A nanobody against the ribonuclease VapC

Our target is VapC, a bacterial ribonuclease known as the toxin of a toxin-antitoxin pair. The site is a mostly helical surface where leucines lie among charged side chains. Every structure and binding effect here is inferred by computation, and none has been observed.

The target sequence: MIVADSNLIAYLLIPGDKSALADEVLLKDADWAVPLICRSEIRNILTLYMRHEGMSLAQARRTMEQAEVLWSSREFAVPSNDVLELTFHHNITAYDGEFVVLAKQLGVPFVTFDKPVRKAFPTLAITAEVFLNP

The starting nanobody: DVQLQASGGGSVQAGGSLRLSCVASQNVSSLKFMGWYRQVPGSQRERVALIGDKLIIYAGSVEGRFTISRDNAKNSIYLQMNNLKPEDSAVYYCRAFGGGSYWGQGTQVTVSS

This is the structural model for those sequences.
């Protein structure tokens, strides 16, 4: 099991340069967990694709359904106090704090491309490349 | 090892249909995902469709025209290809994911305008 960031999910579901990389992560570990904030992040990504990349509303709806199926039963709430404590001690956003808290609770890697998060949590938060080639 | 047998390729006019089949030798229930990839000469293989127990993903260029399905009892996946276009011409490969990555032999699809 991994905690997947929203960009990794977007790479898997929206064809592009990093879709092959996302496929290999899915091959290695098919159990992707996400915090509740991930829904909002995926909706925002799809909104930007509709506005700037020519994605239709029908395509966005299907992609959102695929994302919801992908994390089915592995979408978790995290305690607000744990997120606030984390962001008190580290210079990261509360949204990123939700992913980190979840990965700590589950005892699994957070697979992310976000440099600030990886700098703050270098053993827990790793790139897809590091996850594939430890 | 899982062995994959792909079939159903051929030549068709633009707007036509084909159905590809891929049979796994054994242990399909241990396979998390199966899929179809295609390759035009001089290019890398690209993902066309991916199917798991709950998840189906299509390439944007085939969405609404192609349908992937899975029959676990027959250890098989299928790709129904409708409204075919000349740009769909390629060698199509099936792939399985589970305990490793496995590829079938290719089947040629040729769509004439």
């Amino acid at each position: 099991m991994i905690v997947a960031d929203s960009n990794l999910i977007a790479y898997l579901l929206i064809p592009g340069d990093k879709s092959a990389l996302a496929d290999e992560v899915l091959l290695k570990d098919a159990d992707w967990a996400v915090p509740l904030i991930c829904r909002s992040e995926i909706r925002n990504i799809l909104t930007l694709y509709m506005r700037h990349e020519g994605m239709s509303l029908a395509q966005a709806r299907r992609t959102m359904e695929q994302a919801e199926v992908l994390w089915s039963s592995r979408e978790f709430a995290v305690p607000s106090n744990d997120v606030l404590e984390l962001t008190f001690h580290h210079n990261i956003t509360a949204y990123d704090g939700e992913f980190v808290v979840l990965a700590k609770q589950l005892g699994v890697p957070f697979v992310t491309f976000d440099k600030p998060v990886r700098k703050a949590f270098p053993t827990l938060a790793i790139t897809a490349e590091v996850f594939l080639n430890p | 090892d899982v062995q994959l047998q792909a079939s159903g390729g051929g030549s068709v006019q633009a707007g036509g249909s084909l159905r590809l089949s891929c049979v796994a030798s054994q242990n399909v229930s241990s396979l998390k995902f199966m899929g179809w990839y295609r390759q035009v000469p001089g290019s890398q293989r690209e993902r066309v469709a991916l199917i798991g127990d709950k998840l189906i993903i299509y390439a944007g260029s085939v969405e609404g025209r192609f349908t992937i399905s899975r029959d676990n009892a027959k250890n098989s996946i299928y790709l129904q290809m409708n409204n075919l276009k000349p740009e769909d011409s390629a060698v199509y490969y099936c792939r399985a994911f589970g305990g490793g990555s496995y590829w079938g032999q290719g089947t040629q699809v040729t769509v004439s305008s």

Numbering runs sequentially along each chain, without an antibody scheme. Edits are always to the binder, and the starting design is our first lead.

We begin with Lys32Arg + Ile57Val + Gly100Asp + Ser101Asp. This variant is predicted to bind far less strongly. In the lead, Lys32 in CDR1 rests on the target's Ala30, Ile57 in CDR2 on its Leu12 and Leu13, and Ser101 in CDR3 on its Leu27, which Gly100 grazes. The variant has no reliable pose, so we cannot single out a cause.

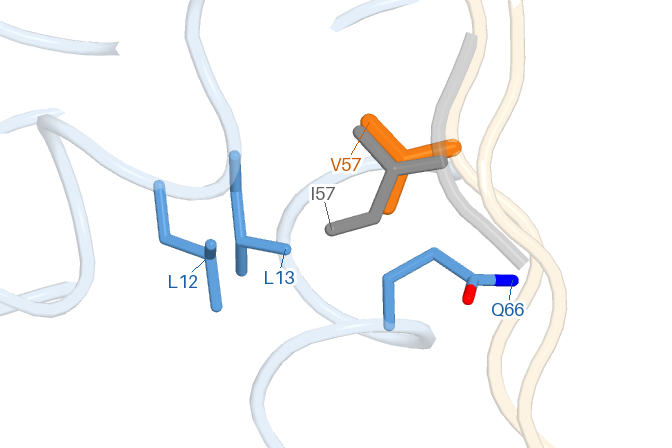
Ile57Val beside the target's Leu12, Leu13 and Gln66, with old side chains gray, new ones orange and target residues blue. These views use one predicted model apiece and draw its polar contacts as dashes; the text counts only contacts that most of the models share.

With Leu55Met, the binder likely ranks far below the current lead in predicted binding. Leu55, in CDR2, lies against the target's Gln66 and Val69. Methionine is also hydrophobic, though more flexible, yet no convincing complex emerges.

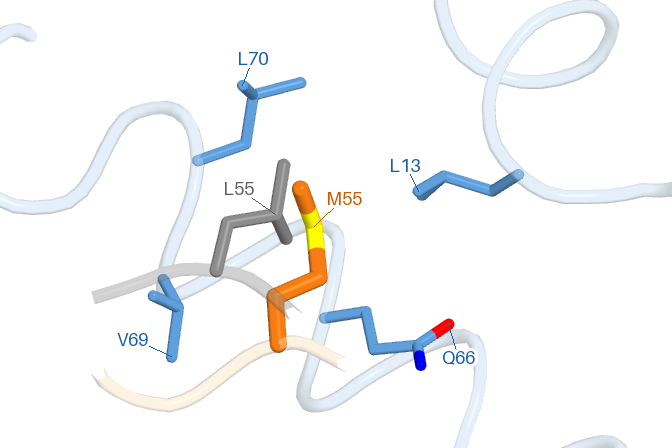
Leu55Met with the target's Leu13, Gln66, Val69 and Leu70.

The modelled interaction of Lys54Glu + Ile56Gln + Phe97Met + Gly98Ala gains strength over the current lead. Met97 keeps phenylalanine's contact with the target's Leu27 and adds Lys28, perhaps because it can bend along the helix. Position 54 still just brushes the target's Val69, position 56 keeps its backbone hydrogen bond to Gln66, and position 98 has no steady partner. The binder's Leu50 and Arg95 also gain packing on Asp23 and Leu27, respectively. We carry all four edits forward without crediting any one.

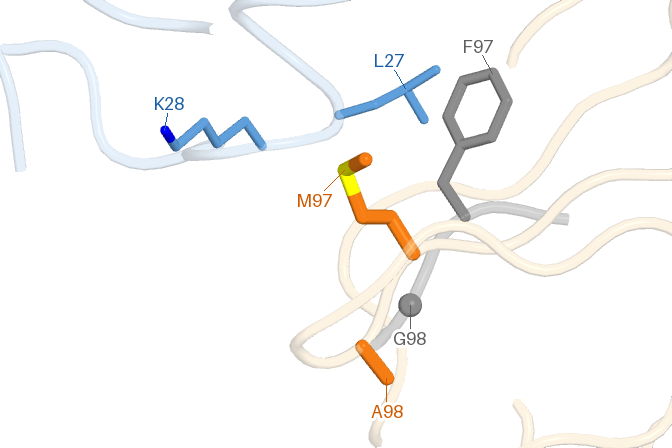
Phe97Met and Gly98Ala with the target's Leu27 and Lys28.

Ser101Gly against the current lead: the predicted advantage goes to the variant. By now Ser101 has no steady target contact, and glycine makes none. The binder's Arg47 even loses packing on the target's Asp23, so contacts do not explain the gain. Glycine may let CDR3 settle more comfortably, and it joins the lead.

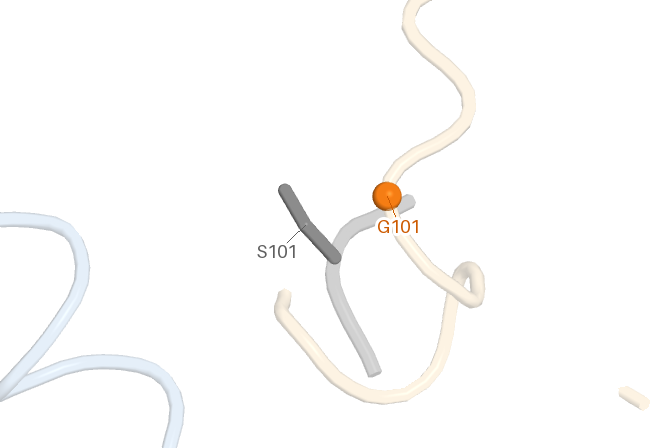
Ser101Gly, with the old binder laid onto the new pose and no target residue near enough to draw.

Under Lys32Tyr + Phe33Leu + Leu50Gly + Arg95Gly, interaction is expected to be strongly disfavoured. The binder gives up Phe33's ring against the target's Leu26 and Ala30, Leu50's packing on Asp23 and Arg95's salt bridge to Glu24, while also changing position 32 over Ala30. Plausibly too much goes at once, and no dependable pose remains.

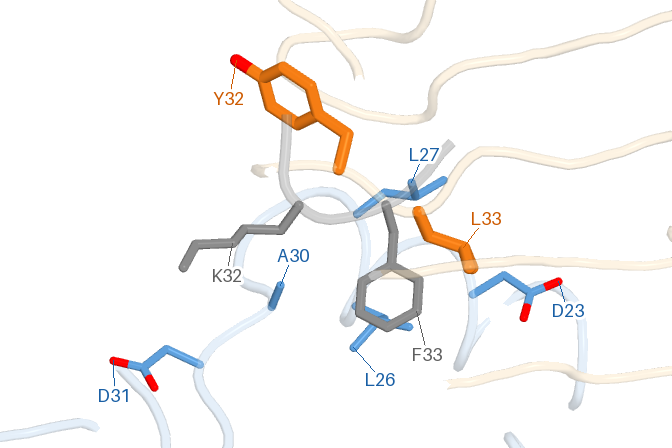
Phe33Leu and Lys32Tyr with the target's Asp23, Leu26, Leu27, Ala30 and Asp31.

The Leu55Met variant, now made on the current lead, is predicted to bind about as strongly. Leucine and methionine both meet the target's Gln66, Val69 and Leu70 here. Tolerance for methionine therefore seems to depend on the rest of the binder. With nothing gained, leucine stays.

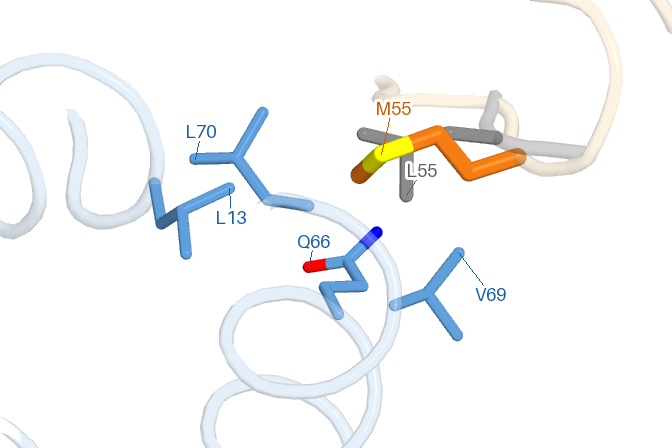
Leu55Met on the current lead, with the target's Leu13, Gln66, Val69 and Leu70.

With Ser30Arg + Lys32Leu + Gln56Ile + Gly100Arg, predicted binding falls far below the current lead. Positions 30 and 100 had no steady contact, Lys32 touched the target's Ala30, and Gln56 bonded to Gln66 through its backbone. The new arginines add bulk and positive charge, but without a trustworthy pose their role is unclear.

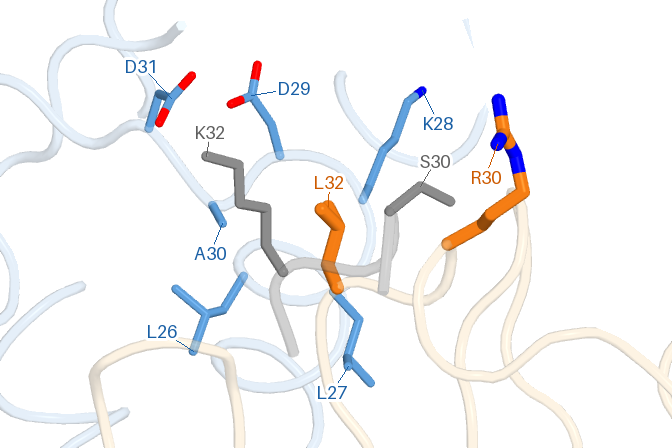
Lys32Leu and Ser30Arg with the target's stretch from Leu26 to Asp31.

The computed interaction of Leu55Ile loses strength against the current lead. Isoleucine keeps the target's Gln66 but lets go of Val69 and Leu70, and a new salt bridge from the binder's Lys32 to Asp31 does not compensate. Branching closer to the backbone seems to shorten its reach toward that hydrophobic pair.

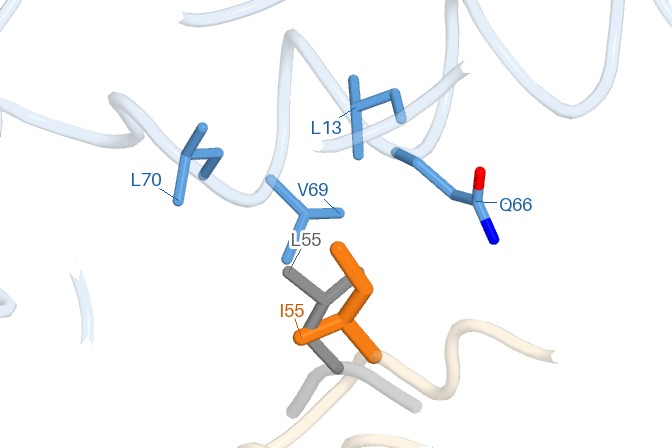
Leu55Ile with the target's Leu13, Gln66, Val69 and Leu70.

Phe33Tyr + Leu50Pro + Leu55Tyr + Ala96Val against the current lead: a large predicted advantage to the lead. These edits disturb packing on the target's Leu26, Asp23 and Val69, among others, and enlarge a residue that only skimmed Leu27. Proline might also distort the binder's backbone, but no credible pose is available to tell us.

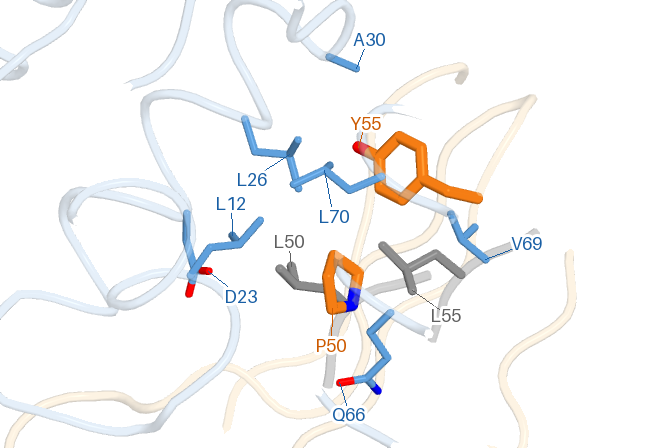
Leu55Tyr and Leu50Pro with target residues including Asp23, Gln66, Val69 and Leu70.

Under Leu55Phe, the modelled interaction is heavily disfavoured. The ring keeps the target's Val69 and Leu70 but loses Gln66, while the binder's Ile57 comes off Leu12 and Leu50 off Asp23. The Lys32 salt bridge to Asp31 appears again, to no avail. A rigid ring may push neighbouring contacts out of place.

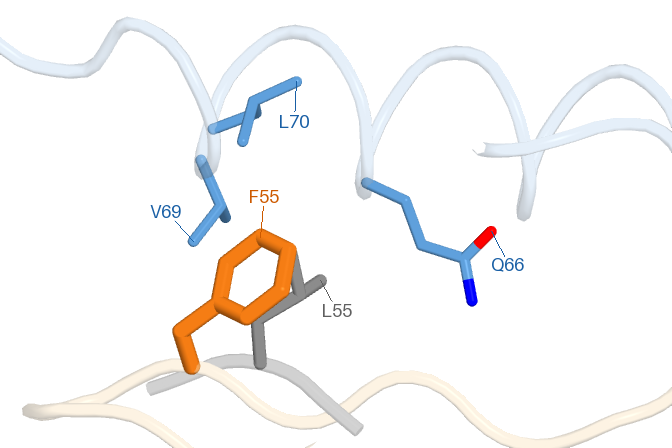
Leu55Phe with the target's Gln66, Val69 and Leu70.

The Leu55Asn variant is expected to bind much less strongly. Asparagine is near leucine in size, but its polar amide is probably a poor partner for the target's Val69 and Leu70. The complex cannot be placed with confidence.

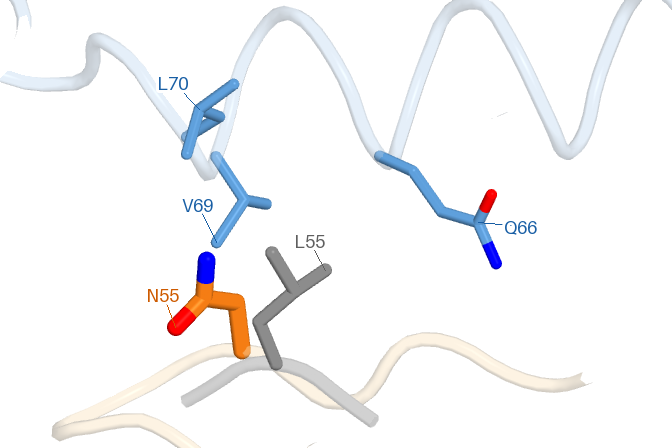
Leu55Asn with the target's Gln66, Val69 and Leu70.

With Phe33Leu alone, the binder likely ranks far below the current lead in computed binding. Phenylalanine covers the target's Leu26 and Ala30, whereas leucine yields no reliable pose. Being hydrophobic is apparently not enough, and the ring's broad face may be needed.

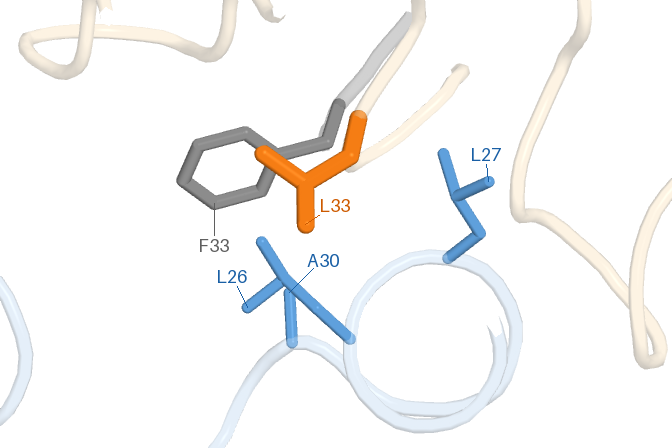
Phe33Leu laid onto the earlier design's pose, with the target's Leu26, Leu27 and Ala30.

The predicted interaction of Ile57Trp loses much of the current lead's strength. Tryptophan packs on the target's Leu13 and Pro15 and hydrogen bonds to the Leu13 backbone, but abandons Leu12. The binder's Tyr37 loses its hydrogen bond to Asp23, and Lys32, though it pairs with Asp31, comes near the target's like-charged Arg74. The bulky ring seems to buy its contacts by shifting the interface.

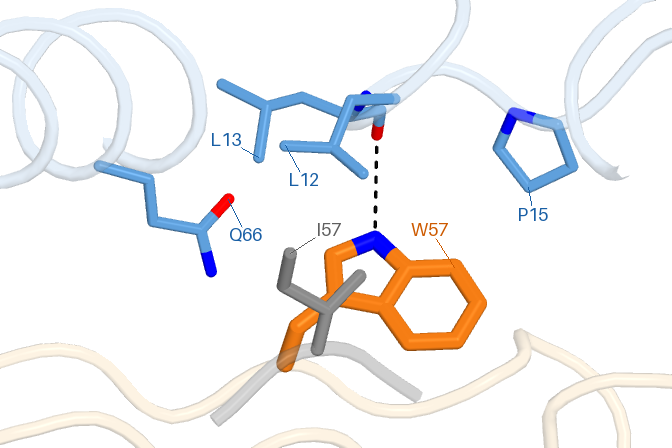
Ile57Trp with the target's Leu12, Leu13, Pro15 and Gln66.

Lys32Asn + Gln56Ile + Ala98Asn + Gly100Glu against the current lead: the computed advantage lies with the lead. Position 32 still touches the target's Ala30, position 56 still bonds to Gln66, and positions 98 and 100 remain without steady partners. The contacts leave this loss unexplained.

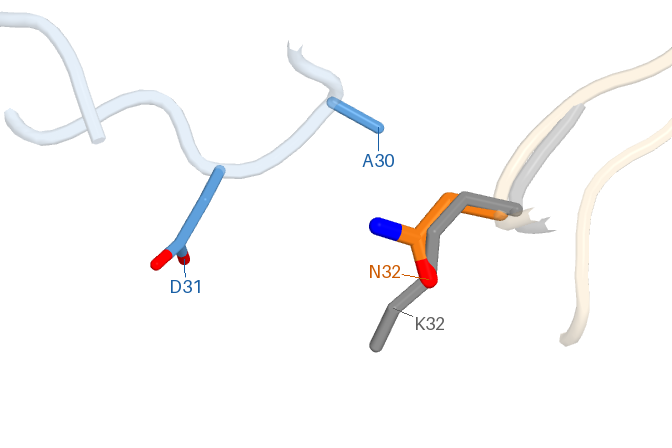
Lys32Asn with the target's Ala30 and Asp31.

Under Lys32Arg + Phe33Leu + Gln56Asp + Ile57Arg, interaction is predicted to be sharply disfavoured, and no convincing pose is found. Phe33Leu was already costly alone. Arg57 also puts a charge where isoleucine met the target's Leu12 and Leu13, although we cannot separate its effect from the others.

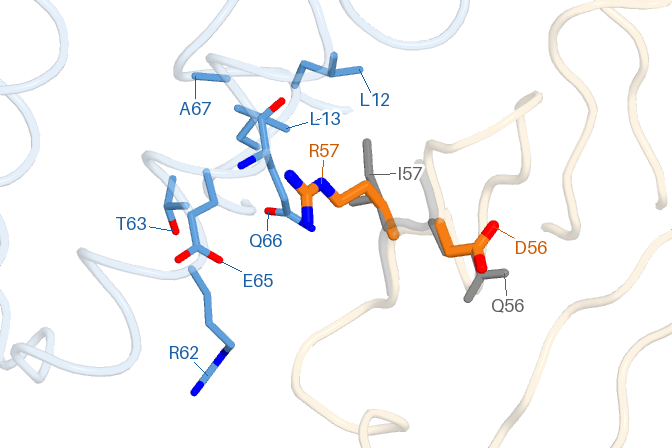
Ile57Arg and Gln56Asp laid onto the earlier design's pose, with target residues including Leu12, Leu13, Arg62 and Gln66.

The Leu50Phe variant probably binds far less strongly, according to the prediction. Both side chains at this CDR2 position pack on the target's Asp23, and the binder's Arg47 regains packing there. Contacts alone do not account for the drop, though a ring might crowd the polar groups around that aspartate.

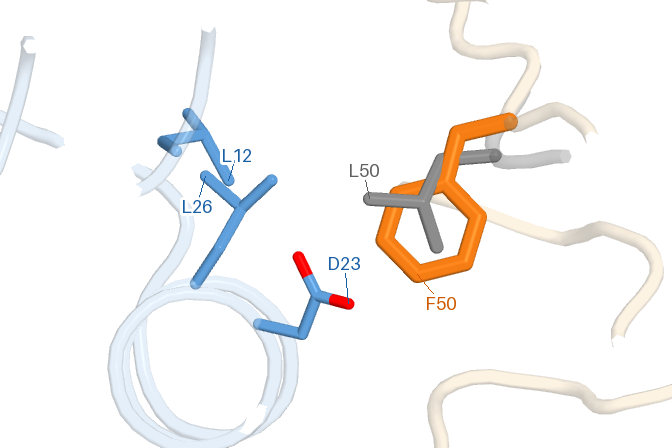
Leu50Phe with the target's Leu12, Asp23 and Leu26.

With Gly100Glu alone, the binder ranks above the current lead in predicted binding. Neither residue holds a steady target contact, and the binder's Leu50 loses its packing on Asp23, so any benefit appears indirect. The same edit belonged to a losing group earlier, which shows how little a group tells us about each member. Glu100 joins the lead.

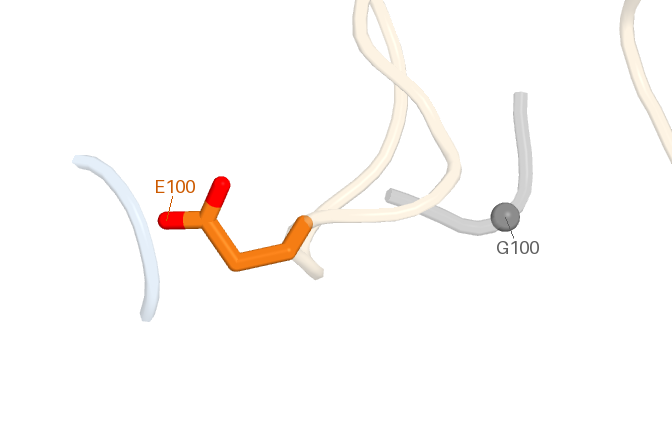
Gly100Glu, with the old binder laid onto the new pose and no target residue near enough to draw.

The modelled interaction of Gly99Asn loses strength against the current lead. Gly99, in CDR3, makes a backbone hydrogen bond to the target's Glu24, while asparagine makes no steady contact. The bond may require a backbone shape that comes easily only to glycine.

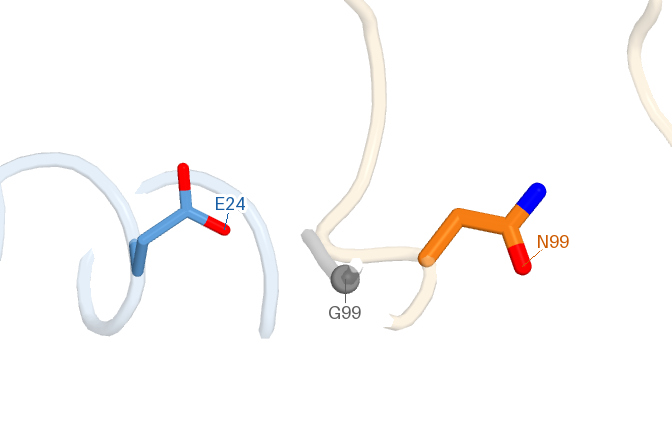
Gly99Asn with the target's Glu24.

The best design overall carries Lys54Glu + Ile56Gln + Phe97Met + Gly98Ala + Gly100Glu + Ser101Gly. It has a confidently modelled interface and is predicted to bind far better than the start.

Its sequence: DVQLQASGGGSVQAGGSLRLSCVASQNVSSLKFMGWYRQVPGSQRERVALIGDELQIYAGSVEGRFTISRDNAKNSIYLQMNNLKPEDSAVYYCRAMAGEGYWGQGTQVTVSS

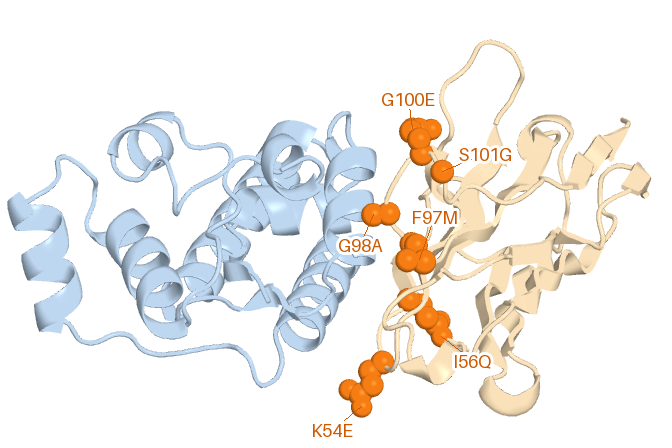
The final complex, with the target pale blue, the binder pale orange and side chains that differ from the start as orange spheres.

So what does this target want? The predictions favour well-fitted hydrophobic side chains on the binder: Phe33 over the target's Leu26 and Ala30, Ile57 on Leu12 and Leu13, and Leu55 against Gln66 and Leu70, with methionine tolerated there in one setting.

Polar partners complete the final model. The binder's Tyr37 and Arg47 hold the target's Asp23, and its Arg95, Lys32 and Glu63 pair with Glu24, Asp31 and Arg62, respectively, though none of these binder residues was edited alone. Position 56 bonds to Gln66 through its backbone. In CDR3, the small Ala98 now lies against the target's Glu24, Leu27 and Lys28, and Gly99 bonds to Glu24, while Glu100 and Gly101 are favoured without steady contact.

The predictions argue against larger rings at binder positions 50, 55 and 57, isoleucine or asparagine at 55, leucine at 33 and asparagine at 99. They favour keeping the existing hydrophobic fit and refining the CDR3 loop beside it.